# Side-chain swaps in a minibinder against an HPt domain-containing protein

The target was an HPt domain-containing protein from Polynucleobacter cosmopolitanus, possibly a single domain of it.

Target sequence: MQTKKLNLSATKNDDGLWDDDRVMSCCLLISKSSYQKIVVDFFEKNHRVDFLITALEDEKSSAILQECHALKGATSMIGLIGFNVLIESIEQSVNRNDFLNKKEMIENLKNILNRSKARFYKDNQSKE

Starting minibinder: SEEEEVKRVVERVFRMAVEIGDQDEFERTVASILAKLPAEVRRRVLEILKLYAKDLAEDLERRLRRR

All structures and binding outcomes here were computed, not measured.

## Mutant 1: A17I and Q23E

Binder A17, in helix 1, grazed target R48, A74 and M77, while binder Q23, in helix 2, lay against target H69 and A70. Relative to the parent, here the starting design, the pair was predicted to be detrimental to binding.

I17 settled against target A74 and M77. E23 hydrogen-bonded to target H69 but gave up the glutamine's packing, and binder Y52 lost a backbone hydrogen bond to target R22. Either swap could have been responsible.

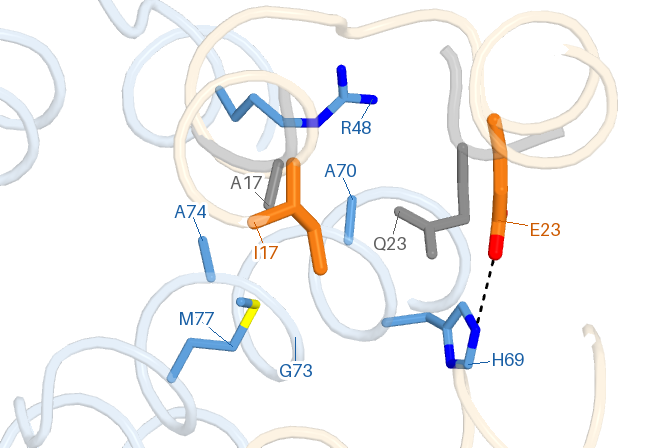
A17I and Q23E near target H69, A70, A74 and M77, with old side chains in gray, new ones in orange and target residues in blue. Dashes in these pictures mark polar contacts in a single prediction; the text follows the consensus of the predictions, so the two can differ.

## Mutant 2: G21Y

Binder G21, in the loop after helix 1, only brushed target R48. Under G21Y, predicted affinity went up, and this mutant became the parent.

The tyrosine lay against target R48, F51 and E67, with a backbone hydrogen bond to R48 and another hydrogen bond to E67. It probably helped by covering a surface that glycine, lacking a side chain, could not reach.

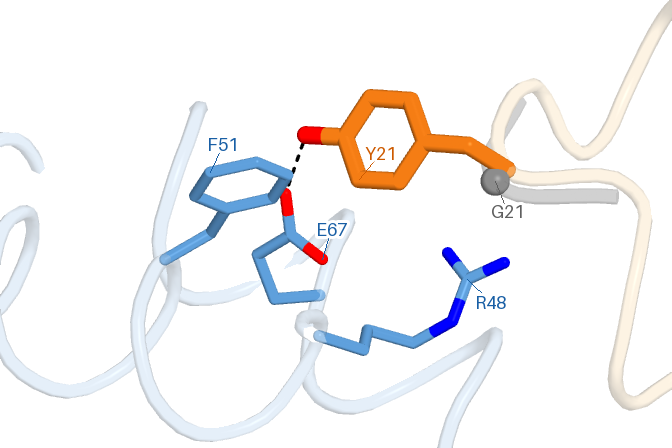
G21Y beside target R48, F51 and E67.

## Mutant 3: I48Y and L56R

Binder I48, in helix 3, rested on target L29, and binder L56, in helix 4, just reached target M77. According to the model, these swaps likely diminished binding greatly.

The binder could not be placed reliably, leaving no new contacts to read. A bulky ring or a positive charge may have been a poor fit beside these nonpolar target residues.

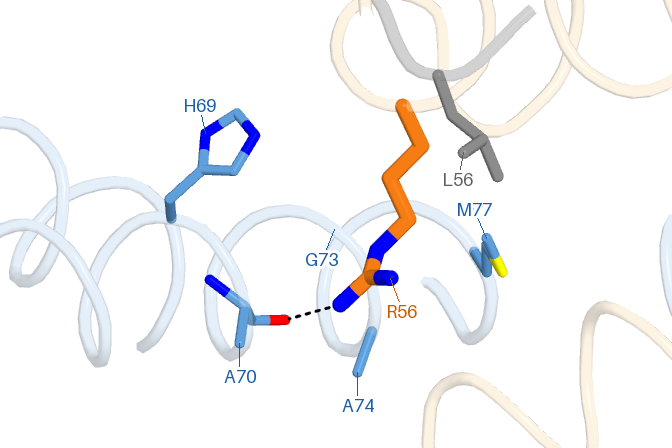
L56R with target H69, A70, G73, A74 and M77.

## Mutant 4: L64A

Binder L64, in helix 4, had no consistent contact with the target. L64A was predicted to harm binding relative to the parent.

The alanine made no lasting contact either, so the interface did not explain the result. The leucine may have supported the binder's own fold.

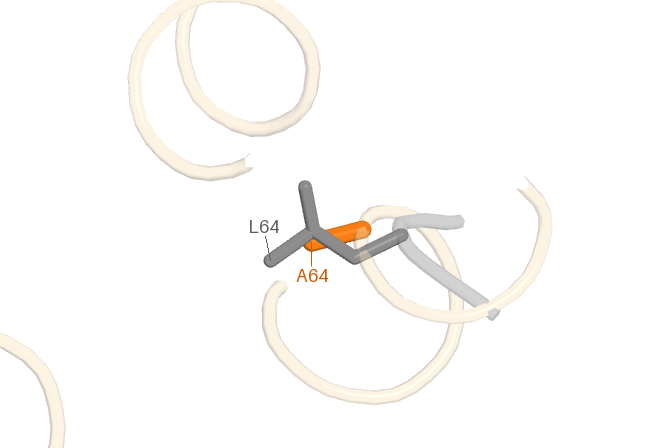
L64A, with no target residue near enough to be drawn.

## Mutant 5: Y21Q and Y52L

Binder Y21 lay against target R48, F51 and E67. Binder Y52, in helix 3, nestled among target R22, S25, C26 and L29 and hydrogen-bonded to R22, S25 and S76. Under the two swaps, modelled affinity fell sharply.

Q21 kept only the backbone bond to target R48. L52 still held target R22 and touched M77, but lost the tyrosine's other partners. Removing two well-packed rings and their hydroxyls probably caused the fall, in unknown shares.

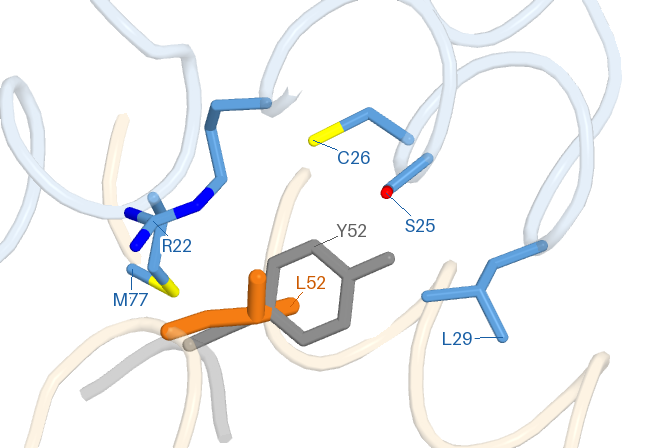
Y52L among target R22, S25, C26, L29 and M77.

## Mutant 6: A17S and Q23R

In the parent, A17 touched target M77 and Q23 touched target H69 and A70. The model indicated that the pair likely weakened binding.

S17 still met target M77. R23 leaned on target H69 and hydrogen-bonded to it, but left A70. The cost may have come from that lost packing or from placing a polar serine against methionine.

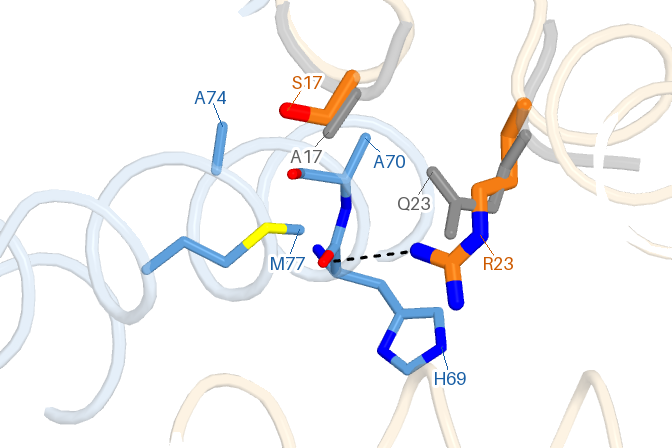
Q23R and A17S with target H69, A70, A74 and M77.

## Mutant 7: Y21H and Y52E

Binder Y21 covered target R48, F51 and E67, and binder Y52 covered target R22, S25, C26 and L29. Compared with the parent, this combination was expected to be highly detrimental to binding.

H21 retained only a hydrogen bond to target E67. E52 formed a salt bridge with target R22 and hydrogen-bonded to S25, while binder L51 lost its backbone bond to target R22. Polar contacts apparently could not replace the packing of the two tyrosines.

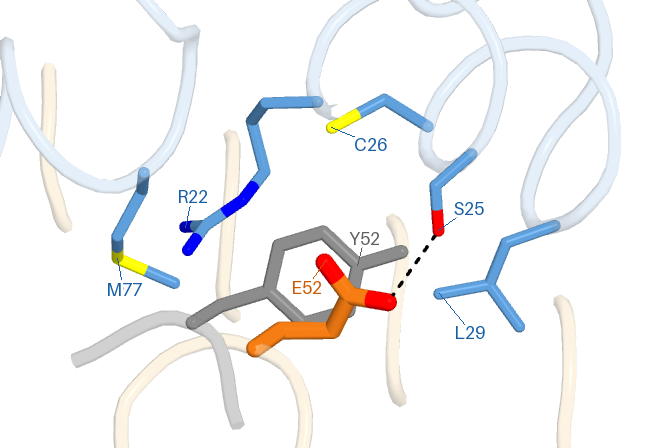
Y52E beside target R22, S25, C26, L29 and M77.

## Mutant 8: Q23Y and L60I

Binder Q23 sat on target H69 and A70, whereas binder L60, in helix 4, had no stable target contact. With these swaps, predicted affinity rose substantially, and both were carried into the new parent.

Y23 lay on the same two residues, and I60 stayed out of the interface. Binder L56 now met target G73 and binder D59 hydrogen-bonded to target H69, although binder A53 eased off target M77. The ring plausibly offered a broader packing surface, but I60 may also have helped by reseating helix 4.

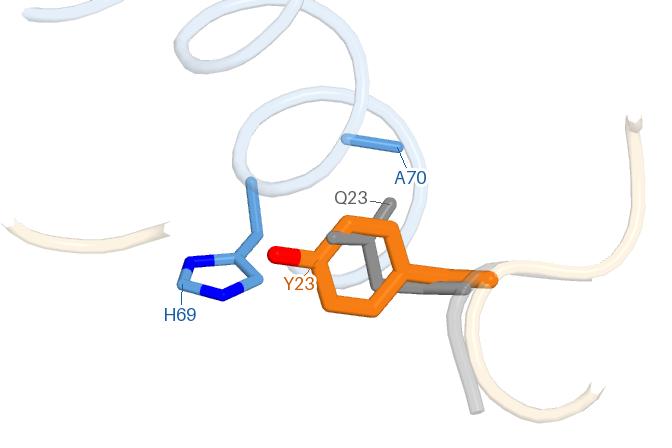
Q23Y next to target H69 and A70.

## Mutant 9: D59N

Binder D59, in helix 4, hydrogen-bonded to target H69. By the model's account, D59N likely diminished binding severely.

N59 only skimmed the histidine, and binder L56 came off target G73. Since asparagine is about the size of aspartate, the result suggested that the carboxylate mattered, through its charge or its strength as a hydrogen-bond acceptor.

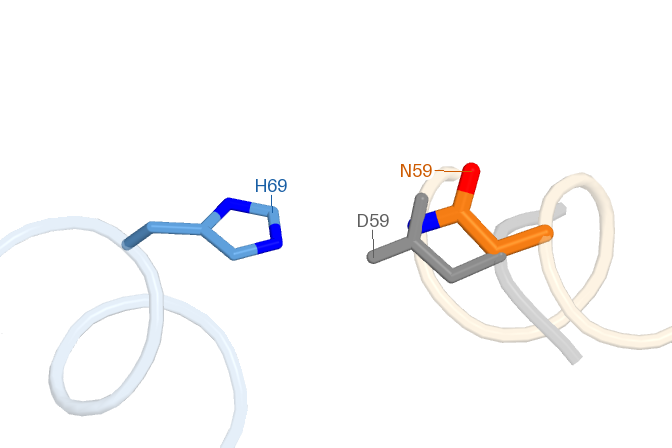
D59N with target H69.

## Mutant 10: Y52V and L56A

Binder Y52 contacted target R22, S25, C26, L29 and M77, and binder L56 rested on target G73. Shortening both was predicted to be very damaging to binding relative to the parent.

No dependable arrangement of the complex emerged. The smaller side chains probably could not reach the surfaces that tyrosine and leucine had covered, though their effects could not be separated.

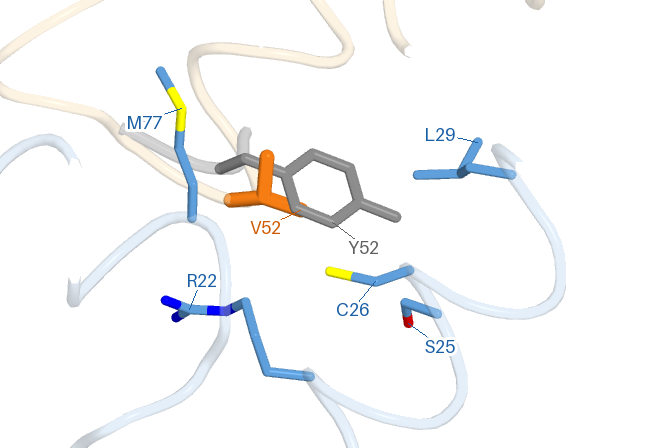
Y52V with target R22, S25, C26, L29 and M77.

## Mutant 11: E11D and A17Q

In binder helix 1, E11 lay along target I30 and S34 and hydrogen-bonded to S34, while A17 touched target M77. Under these swaps, computed affinity went down.

D11 kept target I30 and the hydrogen bond but lost its packing against S34. Q17 met target G73 and A74, and binder L56 lost its hold on that glycine. The glutamine may have crowded the leucine, or the shorter acid may have fitted less well.

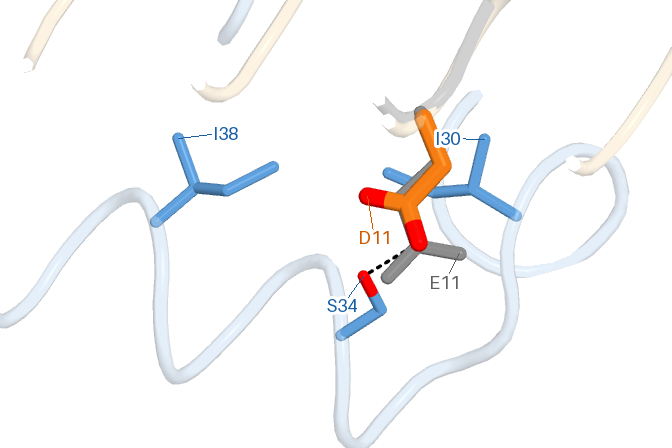
E11D near target I30, S34 and I38.

## Mutant 12: Y21M

Binder Y21 lay against target R48, F51 and E67 and hydrogen-bonded to E67. From what the model said, Y21M likely had little or no effect on binding, and the parent kept its tyrosine.

M21 touched target H47 and F51 and preserved the backbone bond to R48. Neither the ring nor the bond to target E67 therefore seemed essential when another side chain could reach F51.

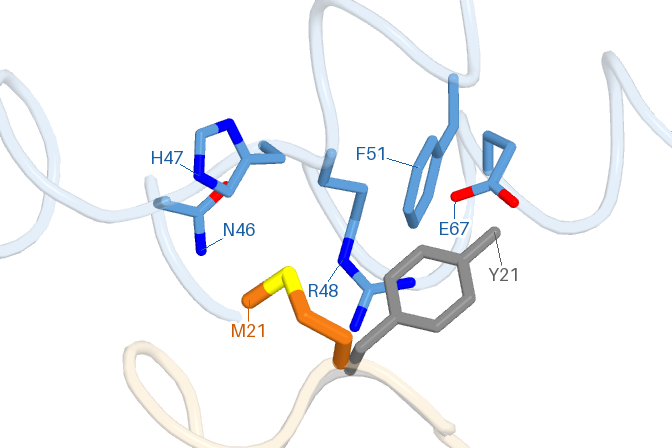
Y21M among target N46, H47, R48, F51 and E67.

## Mutant 13: A53E

Binder A53, in the loop between helices 3 and 4, made glancing contact with target G73, S76 and M77. Relative to the parent, A53E was predicted to be strongly detrimental to binding.

E53 pressed against target M77, and binder L56 lost target G73. The glutamate gained no salt bridge or hydrogen bond, so it probably brought an unpaired charge and extra bulk into a tight space.

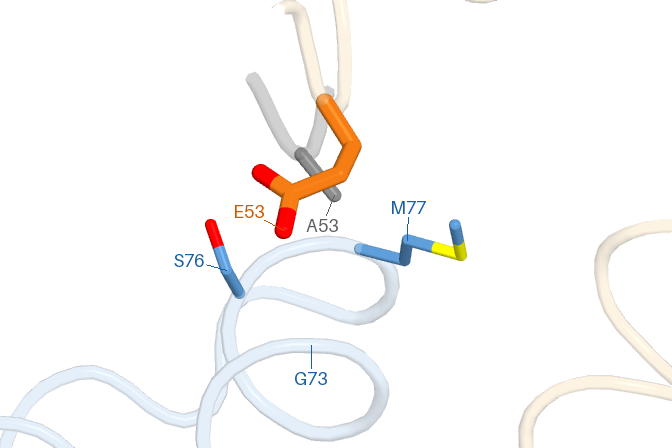
A53E beside target G73, S76 and M77.

## Mutant 14: A17F

The methyl group of binder A17 rested on target M77. Under A17F, modelled affinity dropped steeply.

F17 reached target G73, A74 and M77, but other contacts gave way. Binder V18 lost its backbone bond to target N46, and binder Y21 and L56 lost their packing against target E67 and G73, respectively. The ring likely acted as a wedge between closely fitted surfaces.

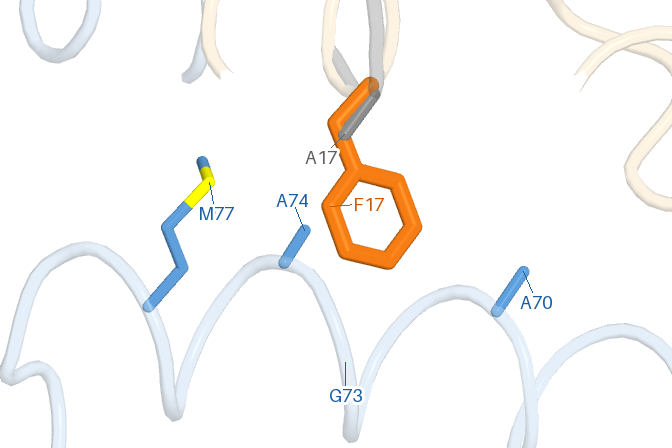
A17F with target A70, G73, A74 and M77.

## Mutant 15: E19I and L56G

Binder E19, at the end of helix 1, sat near target D41, another negative charge, and binder L56 touched target G73. The model suggested that the pair likely reduced binding.

I19 only grazed target D41 and R48, and binder R15 gained a salt bridge to that aspartate. G56 had no lasting target contact. Glycine both removes packing and tends to destabilize helices, which may have outweighed any relief of charge repulsion.

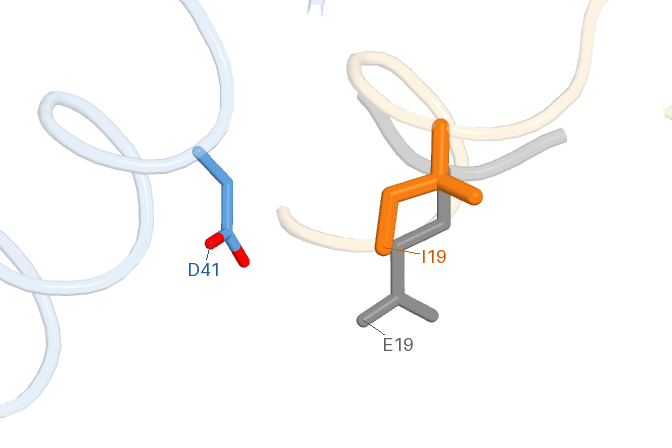
E19I near target D41.

## Mutant 16: E19T and Y21D

Binder E19 faced the like charge of target D41, and binder Y21 covered target R48, F51 and E67. Relative to the parent, these swaps were predicted to benefit binding, and both were carried forward.

T19 rested against target D41. D21 touched target H47 and F51, hydrogen-bonded to H47 and kept the backbone bond to R48. Relief of repulsion and the new histidine bond were both plausible causes, but neither swap was tested alone.

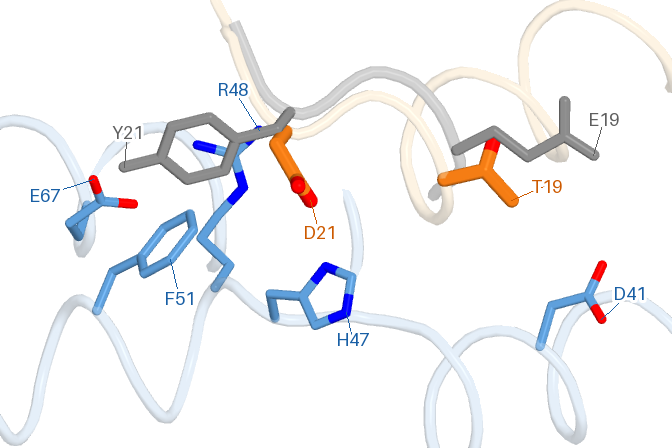
Y21D and E19T with target D41, H47, R48, F51 and E67.

## Mutant 17: Y23W and Y52Q

Binder Y23 lay on target H69 and A70, and binder Y52 sat among target R22, S25, C26, L29 and M77. Under this pair, predicted affinity fell far below the parent's.

W23 left target H69 and spread over R48, A70, G73 and A74. Q52 hydrogen-bonded to target R22, S25 and M77 but packed only against L29. Losing the ring at binder position 52 was a likely cause, though the larger tryptophan could have contributed.

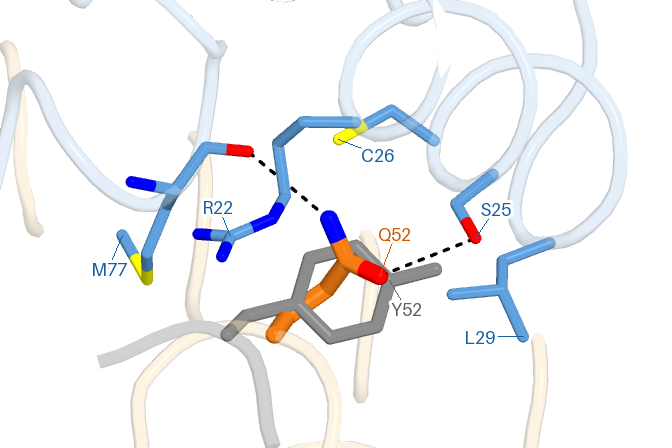
Y52Q among target R22, S25, C26, L29 and M77.

## The final design

Mutant 16 was the best overall and was predicted to bind far better than the starting design. It carried E19T, G21D (by way of tyrosine), Q23Y and L60I.

Final sequence: SEEEEVKRVVERVFRMAVTIDDYDEFERTVASILAKLPAEVRRRVLEILKLYAKDLAEDIERRLRRR

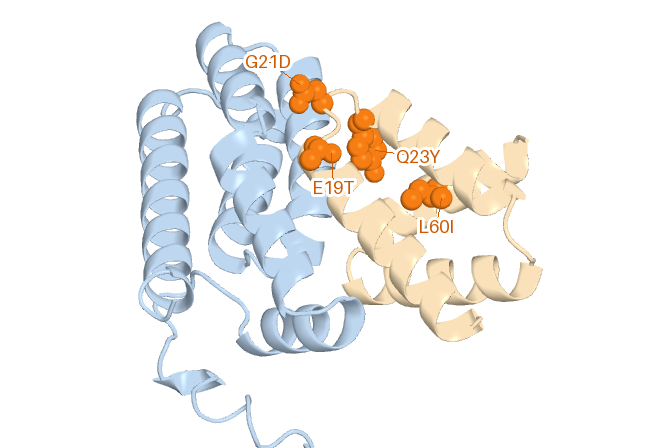
The final complex, with the target in pale blue, the binder in pale orange and side chains that differ from the start as orange spheres.

## What the target wanted from a binder

The predictions favored tyrosine at binder position 52, combining packing and hydrogen bonds in the patch formed by target R22, S25, C26, L29 and M77. Every mutant that replaced it fared much worse, although each carried a second swap. They also favored aspartate at binder 59 facing target H69 and, on the evidence of paired swaps, tyrosine at 23 over target H69 and A70 and leucine at 56 against target G73 and M77.

At binder position 21, tyrosine, methionine and aspartate all served, each reaching target F51 and keeping a backbone bond to R48. The best design paired that aspartate with an uncharged threonine at 19, opposite target D41. Binder F14 on target M77, V18 on target I38 and F42, and the salt bridge from R15 to target D41 also formed part of the interface, but were never varied.

Alanine was the preferred residue at binder positions 17 and 53, close to the target helix bearing G73, A74 and M77. The predictions argued against a bulky ring at 17, glutamate at 53, an amide at 59 and trimming binder L64, even though it lay outside the interface. They tended not to favor new local contacts that came at the cost of established packing.